Mutating an antibody against a DUF4157 domain

The starting design is an antibody Fv that sits mainly against loops of a DUF4157 domain-containing protein from Bacteroidales. Every structure and outcome here is computed, and none is measured.

Target: MKVYFSRFVPFRPFIAINLLGWIVVRSDHRGKVDEFLIRHEKIHTAQMRELLYVGFYLIYAVEWLVRRIAGGAGAYWRIGFEREAYAYQSQPSYLQERKHFAWLSYWRGR

Starting design: VH: QVQLVQSGAEVKKPGSSVKVSCKASGYTFIDYSINWVRQAPGQGLEWMGEIETFNDRLYYNEKFKAKATITADKSTSTAYMELSSLRSEDTAVYYCARDGDGSYYSMQYWGQGTTVTVSS VL: DIQMTQSPSSLSASVGDRVTITCRASQDIDDLLNWYQQKPGKAPKLLIYYADTLASGVPSRFSGSGSGTDFTFTISSLQPEDIATYFCQQLDGIPYTFGGGTKVEIK

This is the structural model for those sequences.
Amino acid sequence: MKVYFSRFVPFRPFIAINLLGWIVVRSDHRGKVDEFLIRHEKIHTAQMRELLYVGFYLIYAVEWLVRRIAGGAGAYWRIGFEREAYAYQSQPSYLQERKHFAWLSYWRGR
Amino acid sequence: QVQLVQSGAEVKKPGSSVKVSCKASGYTFIDYSINWVRQAPGQGLEWMGEIETFNDRLYYNEKFKAKATITADKSTSTAYMELSSLRSEDTAVYYCARDGDGSYYSMQYWGQGTTVTVSS
Amino acid sequence: DIQMTQSPSSLSASVGDRVTITCRASQDIDDLLNWYQQKPGKAPKLLIYYADTLASGVPSRFSGSGSGTDFTFTISSLQPEDIATYFCQQLDGIPYTFGGGTKVEIK
């Protein structure tokens, strides 16, 4: 998987964005790309494959809106996709062992 | 308007610890990382490490990984660096620095520095 | 670690002279190099980032150039307030190493 650097995306405070399986890192983090960042974004790629890529972004946007309305600030941290990615970004074997739609388990709260 | 205000000078005995604070103001704290840089008397600059204040991700210079512990408190917009098991060679000025607003990484905003003196 | 070799370690020049400082990286760091000015008792001040981009509020007599491994910092016309130590820093990879510094004096 190739890592691309951009001067324009993503906007702060975010550091990396997954565009249809391509990892784009904000250029001020060029020297800080490591296995944890890469695995985080690969988990998003797996989520995208389950949702025909475009579906990931639509569900992400809907969930963000729901979390923003229900809980206010901090919606990003409550997104199921992000909770899965942060929970397992440090586990080297996670992508080989990952169960389909693992992010759904986070929709029941926590 | 961006300001980084560090805690005052410390005189410490060998074997003790010190915690240096860096209070940020004039910007959104989680949008920018905080770096720590040291300068021993009459010496050049050494990058010690960095915290990404958004996600608490840490990057250390391996030289200082056992010596320094970097943290941040988002509620007070304050970064901390704790130095443990102080020795005389840890005598230095310690700076915090925030990255710049540009597209490429820089250390644009600096605290005034905290002098830590380790002597018996 | 990426090593930064800065030269000269010190220099003396007259007011109005062109001053040139160089940094060499131990590996290709693209354009990821910054220049700082440090006056005695003060924190460093960013002058140039990304090899050649002037930081906000920095006088136009300061400039930078280079790419890859060889970088140059220039003061086109040295002023009395430019007495300081100048440092380069690479930002291609952690640890973000600094050059050894160049002490600039007026004489």

HC and LC mark the antibody's heavy and light chains, each numbered sequentially; residues without either label belong to the target.

Target Arg12 forms a salt bridge with HC Asp99, lies against HC Tyr32 and hydrogen-bonds to the antibody backbone. HC Phe54 rests on a hydrophobic patch of Pro13, Phe14, Tyr76 and Trp77. HC Glu50 pairs with Lys32, and HC Arg57 with Asp34.

Trial 1. Do HC p.Tyr32Phe and LC p.Tyr96Leu compromise predicted binding relative to the starting design?

Prediction: Yes, severely. HC Tyr32 lay against Arg12 and LC Tyr96 against Lys32. One loses its hydroxyl and the other its ring, but the variant cannot be placed reliably, so the cause is unclear. Both mutations are dropped.

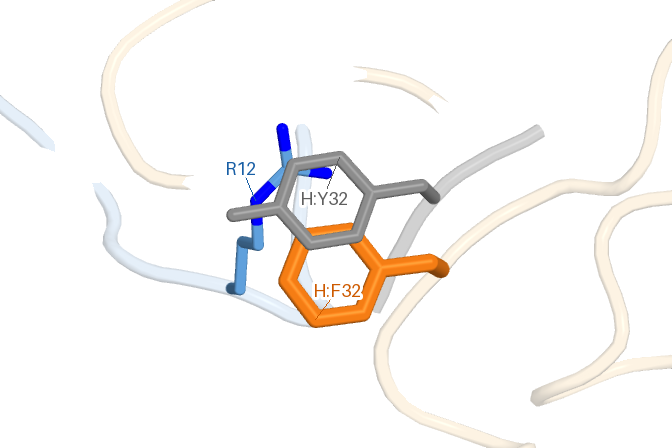
HC p.Tyr32Phe beside Arg12, with the old side chain gray, the new one orange and the target blue. Only one of the repeated predictions is pictured each time, with dashes for its possible hydrogen bonds; the text goes by what most predictions agree on, which may be fewer bonds.

Trial 2. Is modelled binding impaired by HC p.Tyr104Asn, LC p.Asp92Trp and LC p.Ile94Leu?

Prediction: Not at all; it's enhanced, and all three carry forward. HC Tyr104 touched Arg7 and Ser27, whereas the asparagine makes a backbone hydrogen bond with Arg12. Both LC positions previously only grazed the target; now LC Trp92 lies against Arg30 and LC Leu94 against Gly31. Tryptophan's broad face suits arginine's flat guanidinium group. HC Tyr105 also gains Arg12 and Arg26, so the benefit could have several sources.

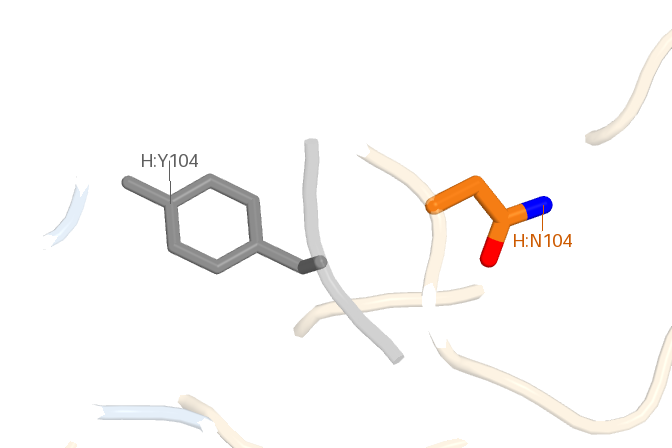
HC p.Tyr104Asn, with the earlier binder superimposed on the new pose and no target residue near enough to draw.

Trial 3. Is the variant with HC p.Asp31Met and HC p.Asn55Phe better, worse or tied with the best design so far?

Prediction: Better, and both are kept. HC Met31 settles against Arg12 and Pro13, which the aspartate by now only brushed. HC Asn55 touched Trp77 and Tyr86, while phenylalanine covers Pro13, Phe14, Tyr76 and Trp77. Both mutations plausibly bury more nonpolar surface, though their shares cannot be separated.

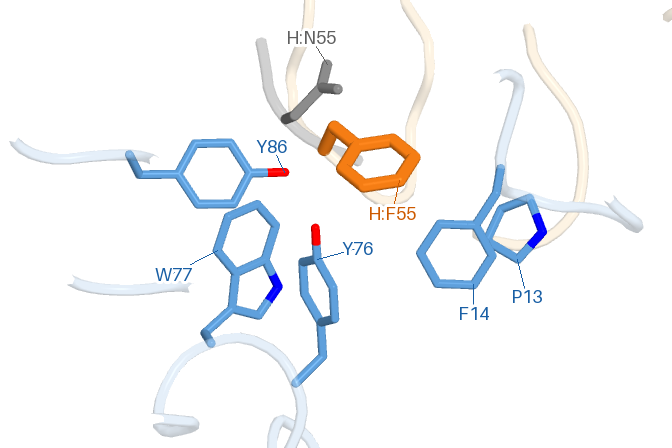
HC p.Asn55Phe with Pro13, Phe14, Tyr76, Trp77 and Tyr86.

Trial 4. Are HC p.Tyr32Ile, HC p.Phe54Tyr and HC p.Phe55Val together positive, negative or null for predicted affinity?

Prediction: Strongly negative, most likely, so none is kept. HC Ile32 still meets Arg12, and HC Tyr54 trades Trp77 for Phe14. HC Val55 merely skims Trp77 and Tyr86, suggesting that valine is too short to cover the patch, although any of the three could contribute.

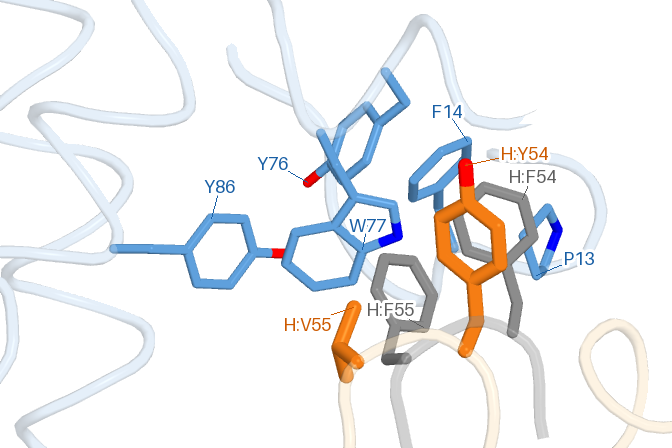
HC p.Phe55Val and HC p.Phe54Tyr with Pro13, Phe14, Tyr76 and Trp77.

Trial 5. Do HC p.Ser103Arg, HC p.Tyr105Asn and LC p.Tyr50Asn compromise expected binding?

Prediction: Yes, badly, and they are discarded. HC Tyr105 spanned Arg12, Arg26, Asp28 and His29, LC Tyr50 touched Arg7 and hydrogen-bonded to Asp28, and HC Ser103 made little contact. No trustworthy pose emerges, so it is only a guess that removing rings, or adding positive charge near target arginines, does the harm.

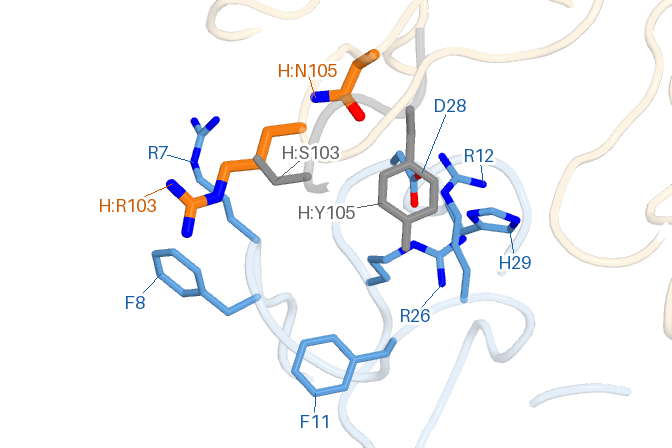
HC p.Tyr105Asn and HC p.Ser103Arg with Arg7, Arg12, Arg26, Asp28 and His29.

Trial 6. Is computed binding impaired by HC p.Met31Asp and HC p.Ser103His?

Prediction: Yes, greatly, so neither stays. Restoring HC Asp31 gives up methionine's packing against Arg12 and Pro13. HC His103 reaches further than serine, touching Phe8 and Phe11 and hydrogen-bonding to Arg26. Added contacts evidently do not guarantee a better design.

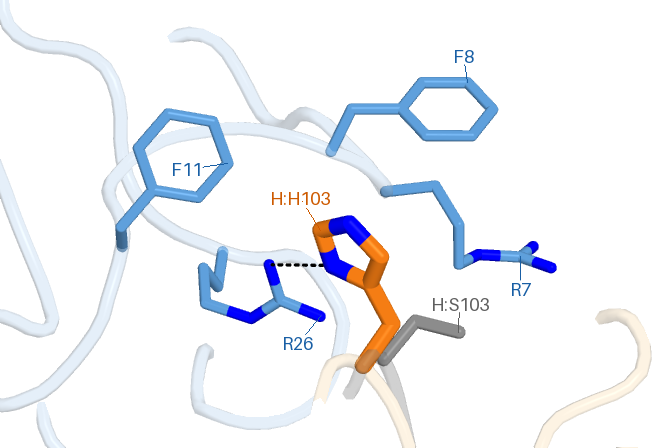
HC p.Ser103His with Arg7, Phe8, Phe11 and Arg26.

Trial 7. Which tag fits HC p.Tyr32Glu with HC p.Asp99His: better, worse or tie?

Prediction: Worse, and both are dropped. HC Glu32 stays against Arg12 and adds a salt bridge, but HC His99 loses the aspartate's bridge to that arginine. HC Arg98 also ends up near Arg12, where like charges may repel. The relocated acid apparently does not compensate.

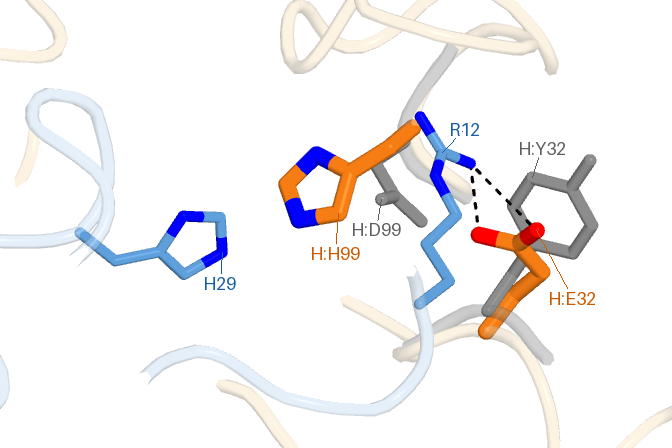
HC p.Tyr32Glu and HC p.Asp99His with Arg12 and His29.

Trial 8. How do HC p.Arg57His and LC p.Leu94Phe rate for predicted affinity: positive, negative or null?

Prediction: Very negative, most likely, and neither is retained. HC Arg57 only grazed Ile15 and Tyr86, and histidine finds no lasting contact. LC Phe94 keeps Gly31 and adds Lys32, while LC Leu32 loses Asp28. These modest shifts do not explain so large a setback.

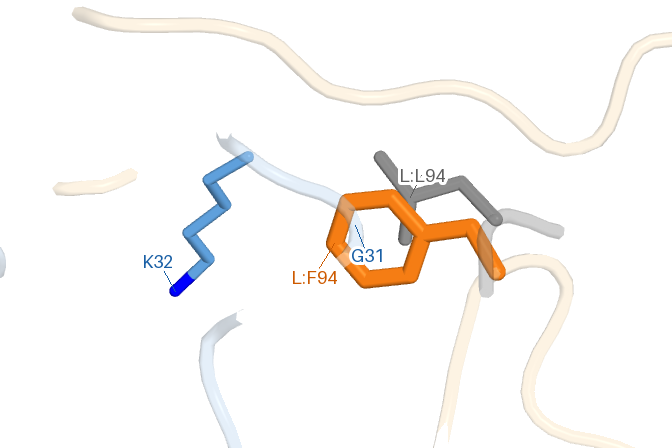
LC p.Leu94Phe with Gly31 and Lys32.

Trial 9. Do HC p.Phe55Leu and HC p.Tyr105Gln compromise modelled binding relative to the best design so far?

Prediction: Yes, heavily, so both are discarded. Of the hydrophobic patch, HC Leu55 retains only Trp77. HC Gln105 hydrogen-bonds with Asp28 and His29 but loses tyrosine's packing against Arg12 and Arg26. The new polar bonds seem a poor exchange for the two rings.

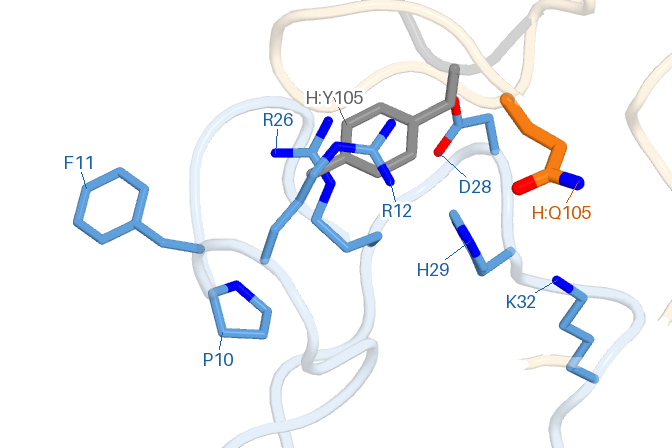
HC p.Tyr105Gln with Arg12, Arg26, Asp28 and His29.

Trial 10. Is predicted binding impaired by HC p.Glu52Leu and LC p.Leu32Phe?

Prediction: No, it's enhanced, and both carry forward. HC Leu52 exchanges glutamate's salt bridge with Lys32 for nonpolar contact with Ile15, perhaps affordably because HC Glu50 still pairs with that lysine. LC Phe32 keeps Ser27 and Asp28 and extends to Arg7. Elsewhere, HC Arg57 pairs with Asp34, HC Tyr59 hydrogen-bonds to the Lys32 backbone, and HC Tyr105 to Arg26.

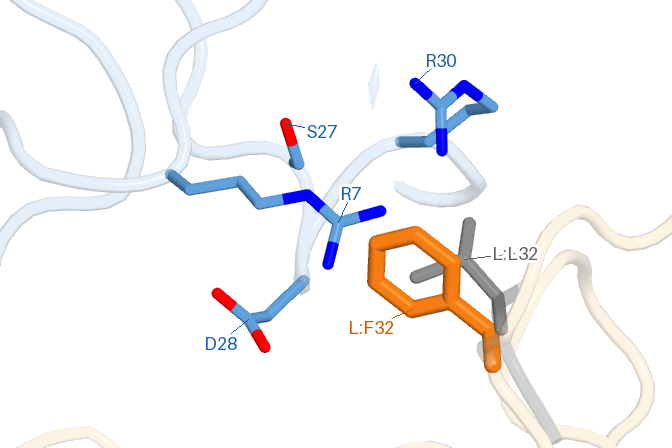
LC p.Leu32Phe with Arg7, Ser27, Asp28 and Arg30.

Trial 11. Is the variant with HC p.Phe55Leu and LC p.Asp31Leu better, worse or tied?

Prediction: Worse, so it is set aside. HC Leu55 again holds only Trp77. LC Asp31 formed a salt bridge with Arg7, whereas uncharged leucine makes no stable contact. Either loss could be responsible.

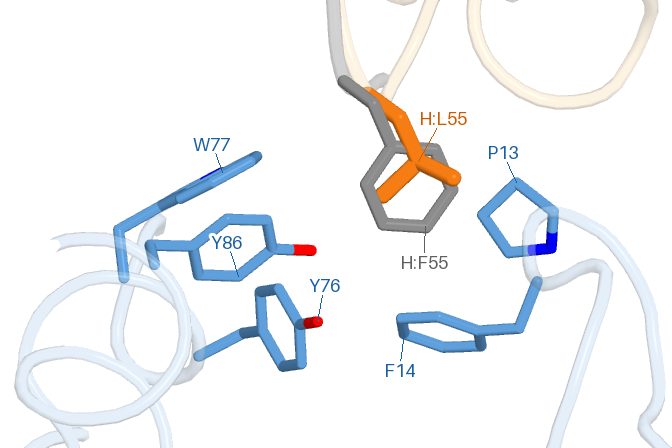
HC p.Phe55Leu with Pro13, Phe14, Tyr76 and Trp77.

Trial 12. Is HC p.Phe55Leu with LC p.Tyr50Phe positive, negative or null for expected affinity?

Prediction: Negative, most likely, and both are dropped. This time HC Leu55 keeps Phe14, Tyr76 and Trp77 but misses Pro13. LC Phe50, lacking the hydroxyl, loses the hydrogen bond to Asp28. HC Tyr59 also loses its bond to the Lys32 backbone, so several small losses may add up.

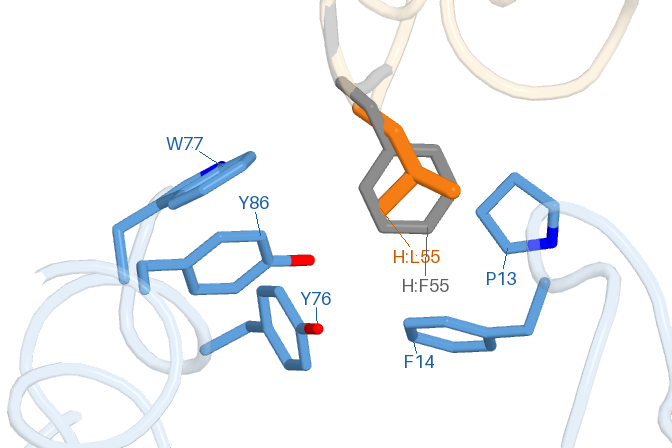
HC p.Phe55Leu beside Pro13, Phe14, Tyr76, Trp77 and Tyr86.

Trial 13. Do HC p.Asp101Ser and LC p.Tyr50Met compromise computed binding?

Prediction: No, the variant roughly matches the best design so far, which stays unchanged. HC position 101 only brushes Arg12 with either residue. LC Met50 gives up the Asp28 hydrogen bond and just grazes Arg7. That bond therefore looks dispensable, which shifts suspicion in trial 12 toward HC Leu55.

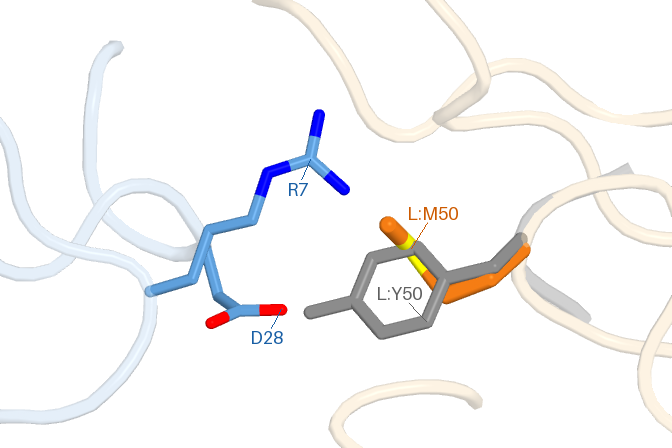
LC p.Tyr50Met with Arg7 and Asp28.

Trial 14. Is modelled binding impaired by HC p.Phe54Glu and HC p.Phe55Leu?

Prediction: Yes, impaired, and neither is kept. HC Glu54 holds Pro13 but loses Tyr76 and Trp77, while HC Leu55 reaches only Phe14 and Tyr76. A carboxylate is costly to bury, and the pair probably covers this nonpolar surface less well.

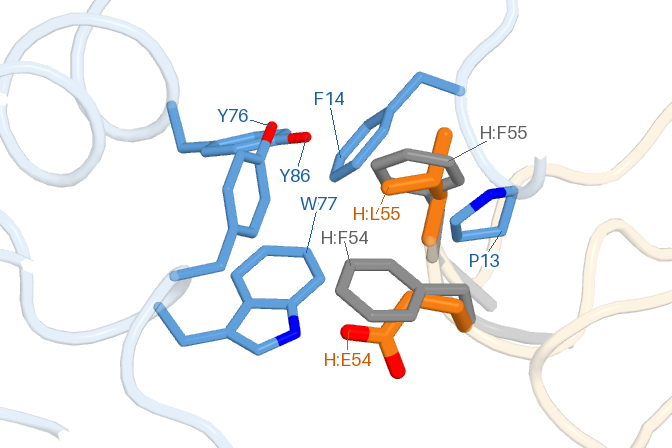
HC p.Phe54Glu and HC p.Phe55Leu with Pro13, Phe14, Tyr76 and Trp77.

Trial 15. Which tag fits HC p.Gly100Lys, LC p.Asp30Tyr and LC p.Tyr50Phe together: better, worse or tie?

Prediction: Much worse, so all are discarded. HC Gly100 made a backbone hydrogen bond with Arg12, LC Asp30 paired with Arg7, and LC Tyr50 bonded to Asp28. Adding a lysine and removing an acid near arginines may be unfavorable, but the pose is too uncertain to tell.

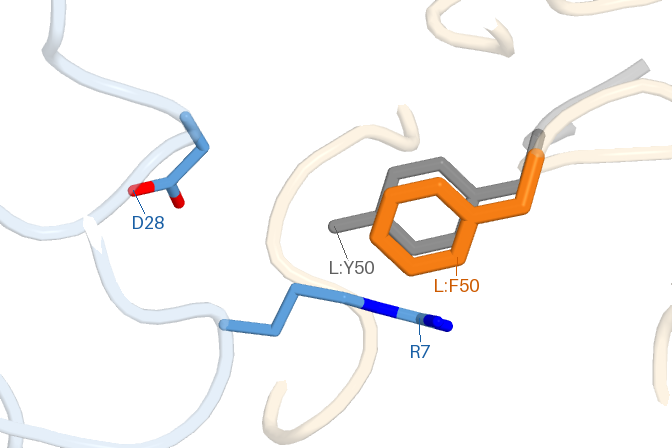
LC p.Tyr50Phe with Arg7 and Asp28.

The best design overall combines the mutations of trials 2, 3 and 10. It is predicted to be far better than the start, with moderate confidence in its interface.

Final design: VH: QVQLVQSGAEVKKPGSSVKVSCKASGYTFIMYSINWVRQAPGQGLEWMGEILTFFDRLYYNEKFKAKATITADKSTSTAYMELSSLRSEDTAVYYCARDGDGSNYSMQYWGQGTTVTVSS VL: DIQMTQSPSSLSASVGDRVTITCRASQDIDDFLNWYQQKPGKAPKLLIYYADTLASGVPSRFSGSGSGTDFTFTISSLQPEDIATYFCQQLWGLPYTFGGGTKVEIK

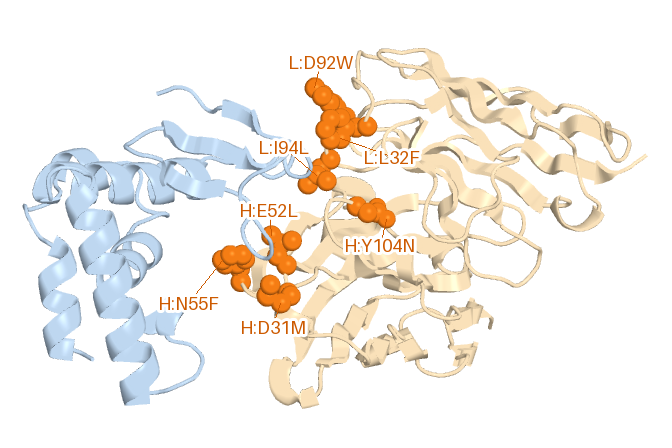
The whole final complex, with the target pale blue, the binder pale orange and side chains that differ from the start as orange spheres.

The predictions favor phenylalanines at HC 54 and 55 over the patch of Pro13, Phe14, Tyr76 and Trp77, supported by nonpolar HC Met31 and HC Leu52. Around Arg12 they favor an acid at HC 99, backbone hydrogen bonds involving HC Gly100, HC Gly102 and HC Asn104, and tyrosines at HC 32 and 105. In the light chain, the favored design offers acids at LC 30 and 31 and a ring at LC 32 to Arg7, LC Trp92 to Arg30, and LC Leu94 to Gly31.

Because mutations come in groups, each preference is an inference. The predictions argue against shrinking HC 55 or 105, putting charge on the hydrophobic patch, enlarging HC 103, and removing the acids that face Arg7 and Arg12.